User: The target is an HTH cro/C1-type domain-containing protein from Anaeromassilibacus: MKDKVTRDLLRMCQNFRRLRRERGISLEELSKNTLVEESLLQCLEADDVPDAFDVEQFCRMCEYFQIRPSEAFQEPKEANSDRNG
The starting binder is a nanobody: QVQLVESGGGLVQAGGSLRLSCAASGFTFFVWRMEWYRQAPGKEREGVASIGIAGHGTRYADSVKGRFTISRDNAKNTVYLQMNSLKPEDTAVYYCNVETVFDGGSAADYWGQGTQVTVSA

Predicted structure:
Amino acid sequence: MKDKVTRDLLRMCQNFRRLRRERGISLEELSKNTLVEESLLQCLEADDVPDAFDVEQFCRMCEYFQIRPSEAFQEPKEANSDRNG
Amino acid sequence: QVQLVESGGGLVQAGGSLRLSCAASGFTFFVWRMEWYRQAPGKEREGVASIGIAGHGTRYADSVKGRFTISRDNAKNTVYLQMNSLKPEDTAVYYCNVETVFDGGSAADYWGQGTQVTVSA
């Protein structure tokens, strides 16, 4: 039962999955551009973060999506929210 | 300019307990992985316990498994090592190593200066 670490990992997976899908990027294209194995990306899509996913791969994902590392762990402020304001 | 503040070391009798802390401060934004290492006089530094964010959970050296517990508080960028049932062979300088990520997108490793743990018979 991994409390806060588990929550952070779930947020990371959710944010990466959302960004990929919003931009219409295939897992193959994502793998090619981040050098993260497609099998690893499939795990992340399923909210599973294997030991092989390391900090360098994390940083490359953030660079590719053009987000700060902090944003990968944040609850999306406007994900699917219609805040007209 | 990351600072690691290790604390909680000291002198304790065999069978006793200590809790070590290592807090990362300064420009560190996020701690990806934290580990405890130890080095006894005349011996090589050895890994003791590890806790990570990415799938690593907790990992322990065989010599401490069941007696030591690693945990982390991400809000404080702090890692703890609860050491129970201490033995004289646990006597060493304990170092923390943190792998941090800055919001500029880079990662770096930092080492503490160490805290002495001495377990008397």
């Amino acid at each position: 039962m991994k409390d806060k670490v588990t929550r952070d990992l779930l947020r990371m997976c959710q944010n990466f999955r959302r960004l990929r899908r919003e931009r219409g990027i295939s897992l193959e294209e994502l793998s090619k551009n981040t050098l993260v194995e497609e099998s690893l990306l499939q795990c992340l899509e399923a909210d599973d973060v294997p030991d092989a996913f390391d900090v360098e791969q994390f940083c490359r994902m953030c660079e590719y999506f053009q987000i700060r590392p902090s944003e990968a762990f944040q609850e999306p402020k406007e994900a699917n929210s219609d805040r007209n304001g | 300019q990351v600072q690691l503040v290790e604390s909680g070391g000291g002198l304790v009798q065999a069978g006793g307990s200590l809790r070590l802390s290592c807090a990362a401060s300064g420009f560190t934004f996020f701690v990806w992985r934290m580990e405890w290492y130890r080095q006894a006089p005349g011996k090589e530094r050895e890994g003791v316990a590890s806790i990570g964010i990415a799938g690593h959970g907790t990992r322990y050296a065989d010599s401490v498994k069941g007696r030591f517990t690693i945990s982390r508080d991400n809000a404080k960028n702090t890692v703890y090592l609860q050491m129970n049932s201490l033995k004289p062979e646990d006597t060493a300088v304990y170092y923390c190593n943190v792998e941090t990520v800055f919001d500029g997108g880079s990662a770096a490793d930092y080492w503490g200066q160490g805290t002495q743990v001495t377990v008397s018979a």
Where do they meet?

Model: Structures and binding outcomes here are all computed predictions, not measurements. Numbering runs sequentially along each chain, without an antibody scheme.

The site is largely helical and hydrophobic. In the binder's CDR1 loop, F30 rests on target F73, and W32 on target F53, D54, V55 and F58. In CDR2, I53 touches target L9 and F73. Framework R72 and N74 reach target K4, V5 and D8. In CDR3, E99 and A107 meet target V55, V101 meets target P69, and D103 forms a salt bridge with target R68 and hydrogen bonds with target S70.

User: Does E to W at position 99 cost the binder anything?

Model: Yes, predicted binding is weaker. Both side chains touch only target V55, so the large aromatic ring finds no new partner. The starting design remains the parent sequence, the best so far, on which each variant is built.

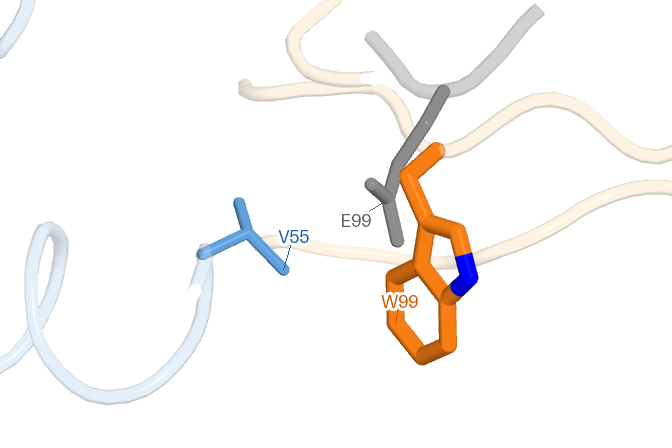
E to W at position 99 beside target V55, with the old side chain gray, the new one orange and target residues blue. Dashes in these pictures mark polar contacts in a single prediction; a bond that most other predictions lack is treated as absent in the text.

User: Tell me whether F to M at position 29 with G to Y at position 55 leaves binding better or worse.

Model: Far worse, as predicted. Binder F29 has no stable contact beforehand, and G55 only grazes target V49, P50 and D51. The variant cannot be placed reliably. Tyrosine may crowd that target loop, but neither replacement is isolated here.

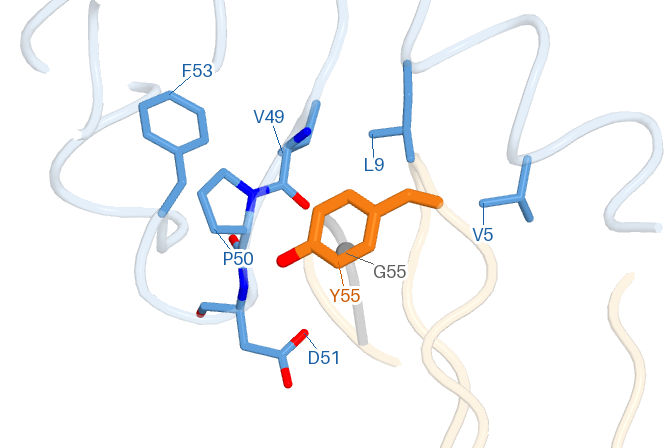
G to Y at position 55, overlaid on the parent pose near target V5, L9, V49, P50, D51 and F53.

User: Would A to G at position 54, D to P at position 103 and G to R at position 105 strengthen the grip?

Model: No, the predicted grip weakens greatly, with no dependable pose. Binder A54 and G105 only brush the target in the parent. Proline cannot reproduce D103's bonds to target R68 and S70, which is one plausible cause.

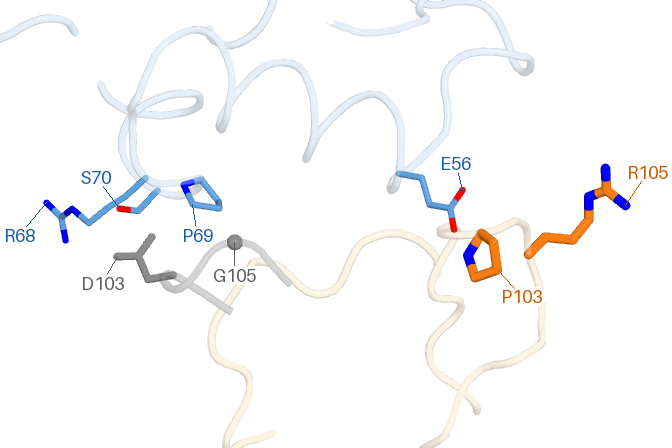
D to P at position 103 and G to R at position 105, overlaid on the parent pose near target E56, R68, P69 and S70.

User: Is the variant with F to P at position 30 going to bind worse?

Model: No, it is predicted to bind better and becomes the parent sequence. P30 keeps the contact with target F73 and adds target D8. Binder F29 now meets target P69 and F73, and T28 gains a backbone hydrogen bond to target K4, while I53 leaves target F73. Proline restricts the backbone and may shape CDR1 so that its neighbors engage.

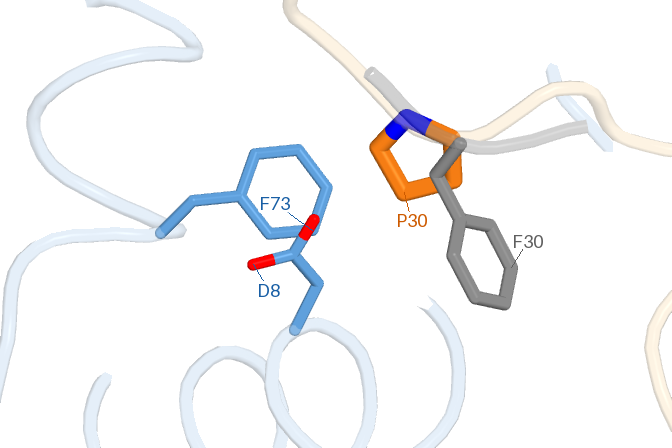
F to P at position 30 near target D8 and F73, with the old binder overlaid on the new pose.

User: Do E to P at position 99 and A to F at position 107 cost any binding?

Model: No, predicted binding gains greatly, and both enter the parent sequence. Both positions still touch target V55, and F107 extends to target E56 and C59. Binder P30 adds target L9, and W32 adds target L9 and M12, though V101 leaves target F58. The ring may cover surface that alanine leaves bare, and removing a charge beside valine may help, but their shares cannot be separated.

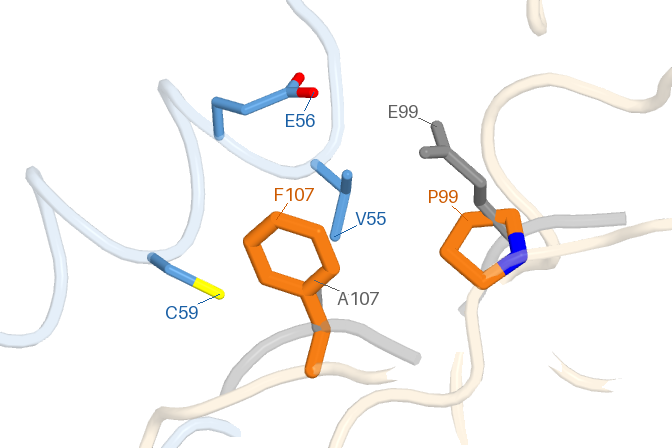
A to F at position 107 and E to P at position 99, with target V55, E56 and C59.

User: Tell me whether F to M at position 29 alone binds better or worse than the parent sequence.

Model: Worse in the prediction, so F29 stays. Methionine reaches the same target P69, S70 and F73, perhaps less snugly than a flat ring. Binder V101 gains target V55 and F58, but W32 loses target L9, and R33 loses a backbone hydrogen bond to target D54.

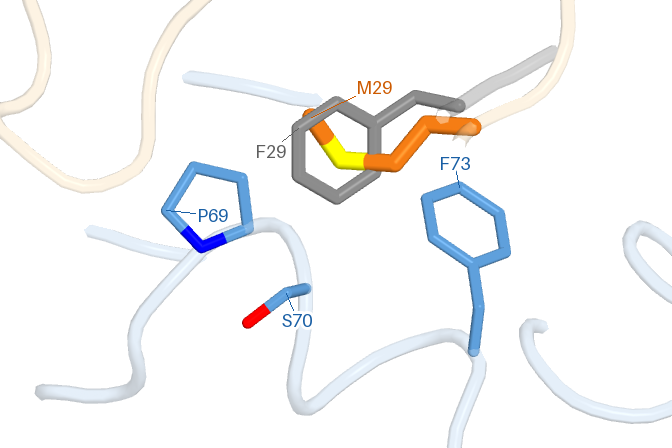
F to M at position 29, with target P69, S70 and F73.

User: Would A to L at position 54, T to I at position 100 and F to G at position 102 strengthen the grip?

Model: Yes, modelled binding strengthens, and all three join the parent sequence. Binder position 54 trades a backbone hydrogen bond to target D51 for hydrophobic contact with target L9. Before and after, position 100 has no lasting contact and 102 only skims target P69. Binder V101 gains target F58, while T28, P30 and I53 lose links to target K4, L9 and D51, respectively. Leucine's packing is a plausible contributor, though the CDR3 replacements could act indirectly.

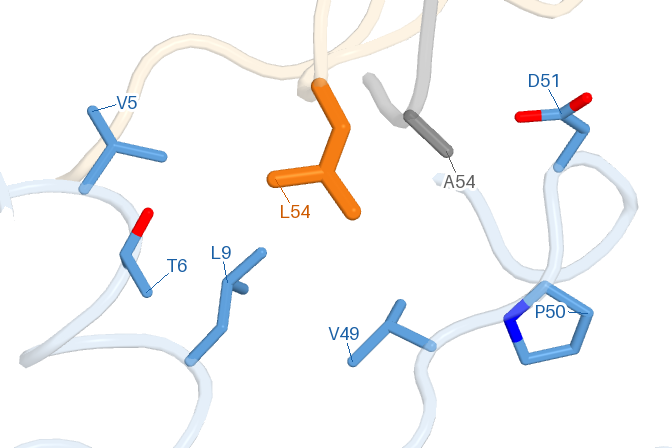
A to L at position 54, with target V5, T6, L9, V49, P50 and D51.

User: Is the variant with I to T at position 53, L to F at position 54 and F to H at position 107 going to bind worse?

Model: Yes, far worse by prediction, with no reliable placement. In the parent, I53 touches target V5 and L9, L54 shares that leucine, and F107 covers target V55, E56 and C59. Threonine and histidine may be too polar there, or phenylalanine too bulky.

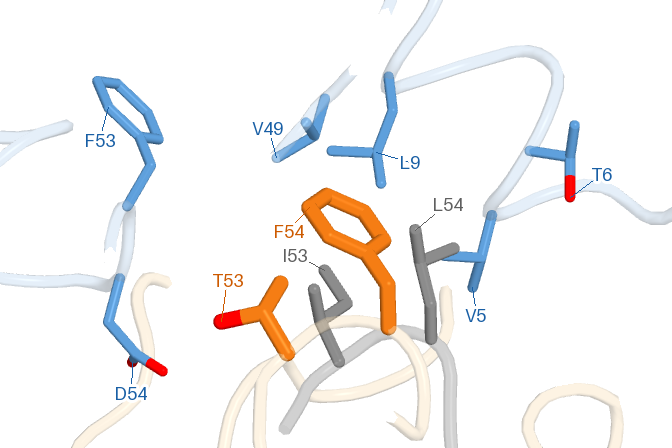
L to F at position 54 and I to T at position 53, overlaid on the parent pose near target V5, T6, L9, V49, F53 and D54.

User: Do D to P at position 103 and S to D at position 106 cost anything?

Model: Yes, much predicted binding is lost. P103 gives up the bonds to target R68 and S70 and only grazes target P69, while position 106 loses its faint touch on target C59. Binder R33 also separates from target D54, suggesting that the disturbance spreads beyond CDR3.

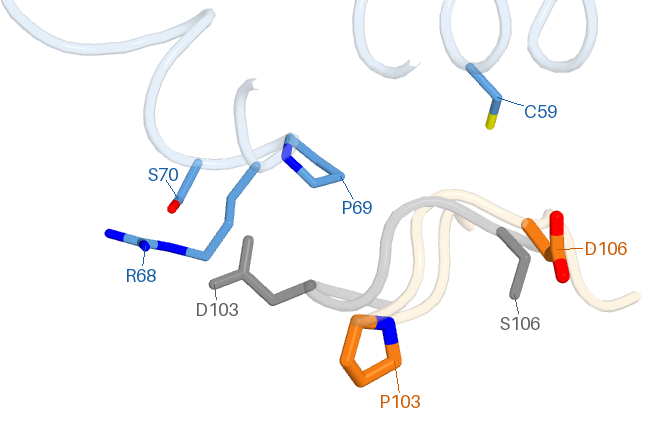
D to P at position 103 and S to D at position 106, with target C59, R68, P69 and S70.

User: Tell me whether I to L at position 53, V to I at position 101 and F to L at position 107 leave binding better or worse.

Model: Far worse, the prediction says. Binder L53 and I101 keep their predecessors' partners, but L107 holds only target V55 and E56, missing C59. Binder W32 loses target L9 and R33 its backbone bond to target D54, although D103 adds packing against target S70. Side-chain shape seems to matter even when hydrophobic character is preserved.

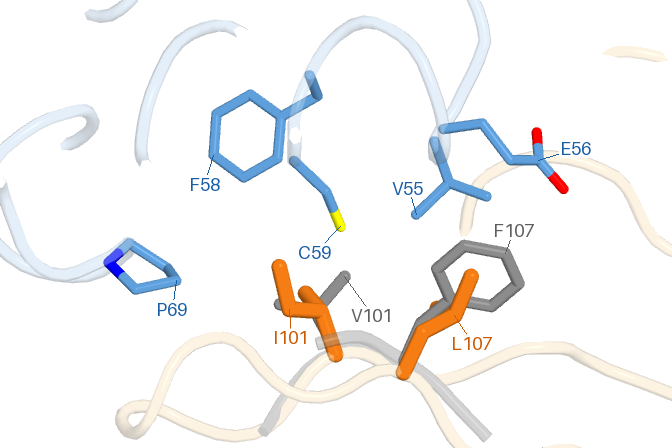
V to I at position 101 and F to L at position 107, with target V55, E56, F58, C59 and P69.

User: Would P to R at position 30 and D to V at position 103 tighten the grip?

Model: No, the expected grip is far weaker, and the pose is uncertain. Arginine replaces the rigid proline against target D8 and F73, while valine lacks the charge that pairs with target R68. Either could contribute.

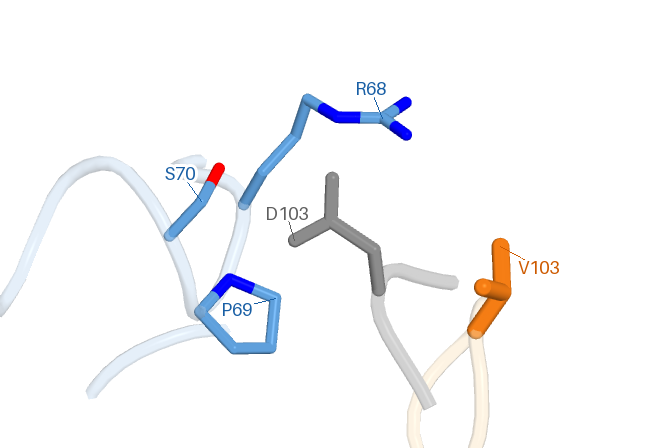
D to V at position 103, overlaid on the parent pose near target R68, P69 and S70.

User: Is the variant with F to Y at position 29, L to Y at position 54 and G to R at position 105 going to bind worse?

Model: Yes, predicted binding is far worse, and no trustworthy pose emerges. In the parent, F29 lies against target P69, S70 and F73, L54 against target L9, and G105 just beside target C59 and P69. Each replacement adds bulk, so crowding is possible.

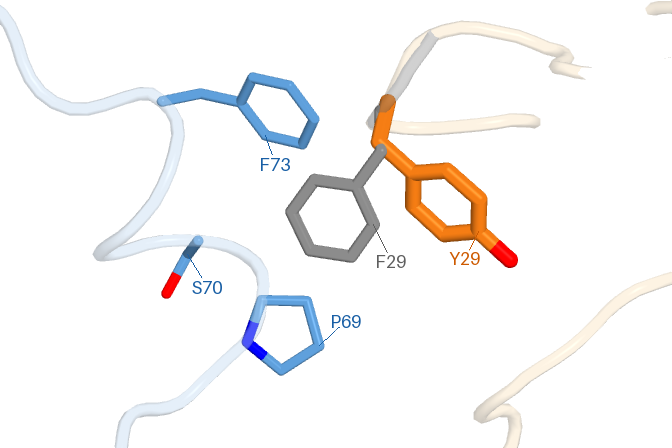
F to Y at position 29, overlaid on the parent pose near target P69, S70 and F73.

User: Do D to T at position 103 and S to Y at position 106 cost any binding?

Model: Yes, the predicted loss is large, and the new contacts are unresolved. Threonine can form hydrogen bonds but cannot replace the salt bridge to target R68. Tyrosine adds a large ring where serine scarcely reaches target C59.

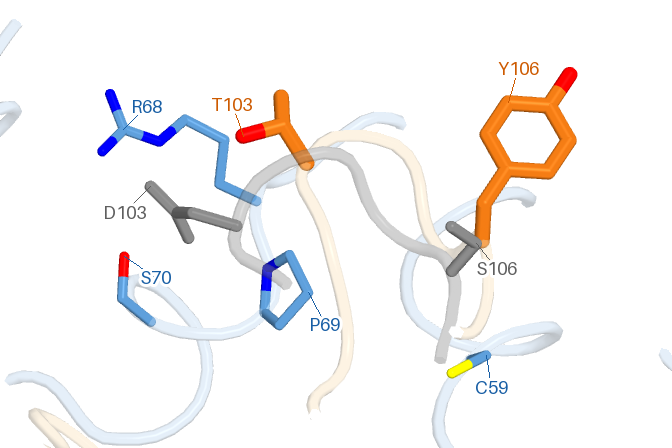
D to T at position 103 and S to Y at position 106, with target C59, R68, P69 and S70.

User: Tell me whether D to P at position 103 with S to R at position 106 binds better or worse.

Model: Far worse, as modelled. Neither new residue keeps a stable contact, so the bonds to target R68 and S70 disappear, along with the light touch on target C59. Binder R33 again lets go of target D54. Neither charge at position 106 compensates alongside P103.

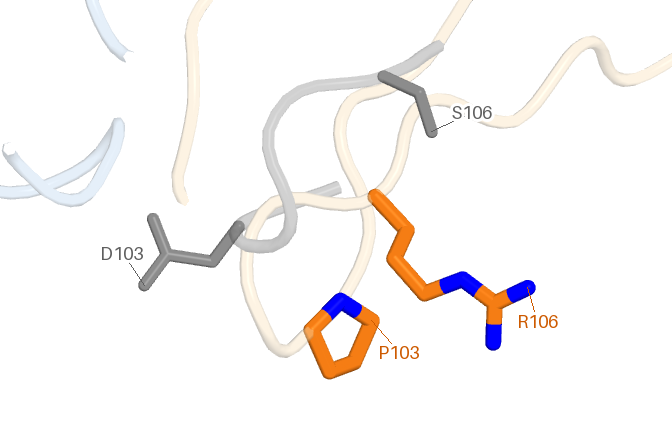
D to P at position 103 and S to R at position 106, with the old binder overlaid on the new pose.

User: Would P to L at position 30 and D to M at position 103 strengthen binding?

Model: No, computed binding weakens sharply. L30 keeps target D8 and F73 and adds target V5 and L9, but M103 only brushes target R68 and P69. Binder G57 also loses a backbone hydrogen bond to target D51. The wider hydrophobic contact apparently cannot offset the lost polar bonds.

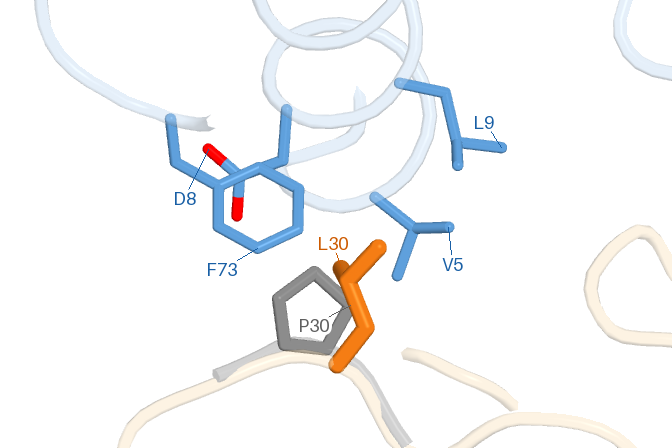
P to L at position 30, with target V5, D8, L9 and F73.

User: Is the variant with I to W at position 53, D to S at position 103 and S to Y at position 106 going to bind worse?

Model: Yes, far worse in the prediction, without a settled pose. Tryptophan may overfill isoleucine's place against target V5 and L9, serine offers target R68 no charge, and tyrosine adds bulk near target C59. Their effects cannot be told apart.

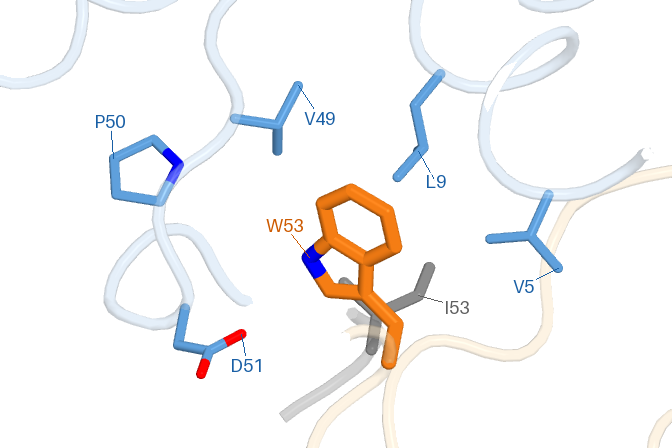
I to W at position 53, with target V5, L9, V49, P50 and D51.

User: Does D to V at position 103 alone cost anything?

Model: Yes, predicted binding falls steeply, and the binder has no reliable placement. Valine's side chain can neither pair with target R68 nor accept hydrogen bonds from the backbone and side chain of target S70. Because this replacement stands alone, it is the clearest evidence that D103 anchors the interface.

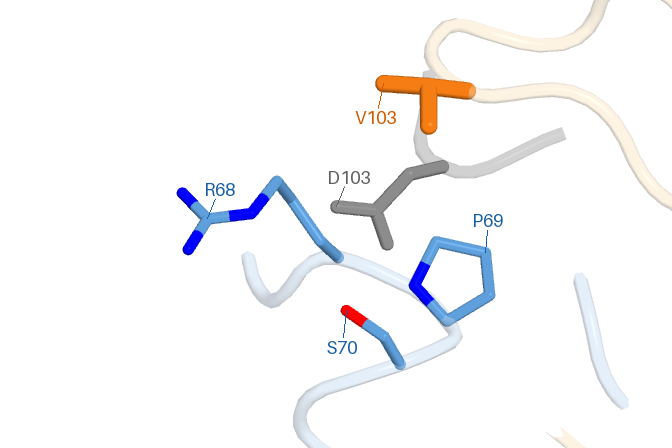
D to V at position 103, with target R68, P69 and S70.

User: Tell me whether L to K at position 54 and G to K at position 105 leave binding better or worse.

Model: Far worse, by prediction. K54 leaves target L9 for a salt bridge with target D48, also touching target V49 and hydrogen bonding to its backbone. K105 loses glycine's slight contact with target C59 and P69, and binder R33 detaches from target D54. A new salt bridge need not improve the interface as a whole.

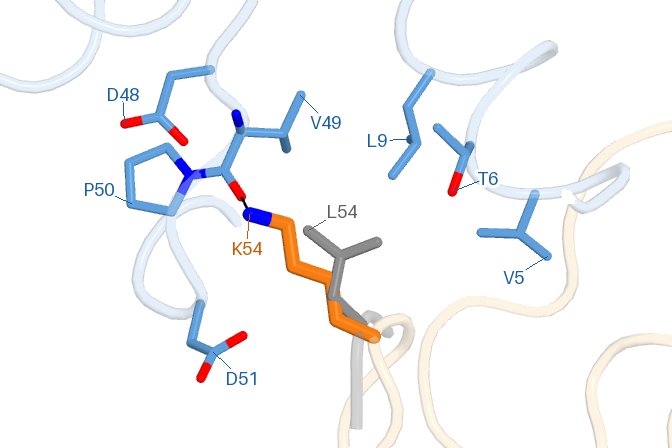
L to K at position 54, with target V5, T6, L9, D48, V49, P50 and D51.

User: Would P to I at position 30, L to I at position 54 and F to D at position 107 strengthen the grip?

Model: No, the modelled grip is much weaker, with no dependable pose. Aspartate replaces the ring on target V55 and C59 and may repel target E56. The isoleucines could also disturb the fit against target D8, F73 and L9.

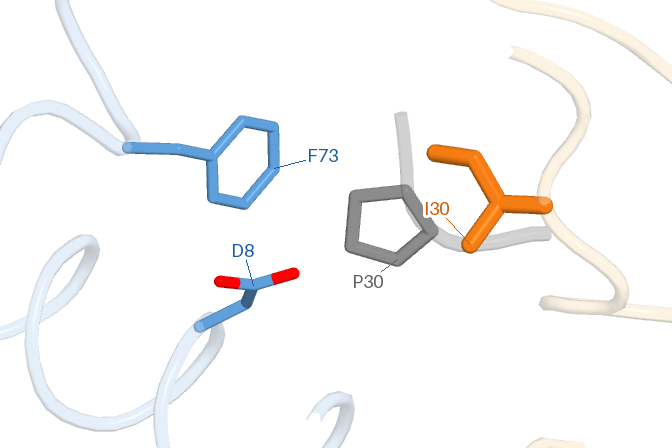
P to I at position 30, overlaid on the parent pose near target D8 and F73.

User: Which design is best overall?

Model: It carries F to P at position 30, A to L at position 54, E to P at position 99, T to I at position 100, F to G at position 102 and A to F at position 107. It is predicted to bind far better than the start, with a confidently modelled interface: QVQLVESGGGLVQAGGSLRLSCAASGFTFPVWRMEWYRQAPGKEREGVASIGILGHGTRYADSVKGRFTISRDNAKNTVYLQMNSLKPEDTAVYYCNVPIVGDGGSFADYWGQGTQVTVSA

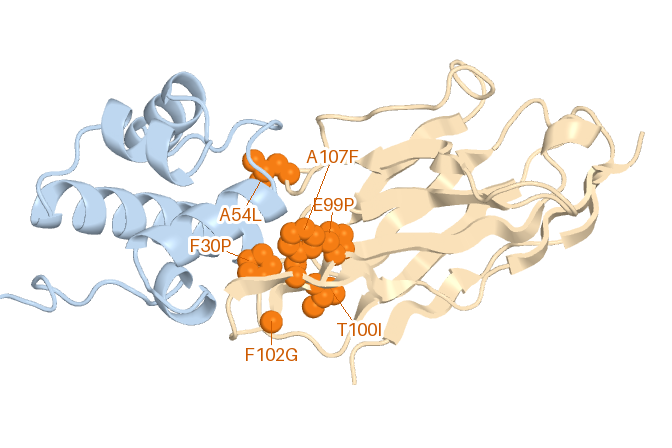
The whole final complex, with the target pale blue, the binder pale orange and side chains that differ from the start as orange spheres.

User: What does this target want from a binder?

Model: The predictions favor close hydrophobic packing supported by polar anchors. Binder D103 is the best-supported anchor, pairing with target R68 and S70. Binder R33 forms salt bridges with target D54 and E56, H56 and G57 hydrogen bond to target D51, and W32 sits among target L9, M12, F53, V55 and F58, though no variant tests those four binder positions.

Single replacements support proline over phenylalanine at binder position 30 and phenylalanine over methionine at 29, both beside target F73. Combined replacements suggest, less directly, aliphatic I53 and L54 against target L9, P99 and aromatic F107 against target V55, V101 against target F58 and P69, and small residues at 105 and 106.

Above all, the predictions favor keeping the aspartate at 103, since every variant without it fares far worse. They also argue against tryptophan at 99 and, with less certainty about individual causes, against bulky rings at 53 to 55, long basic side chains at 105, and smaller or polar substitutes for F107.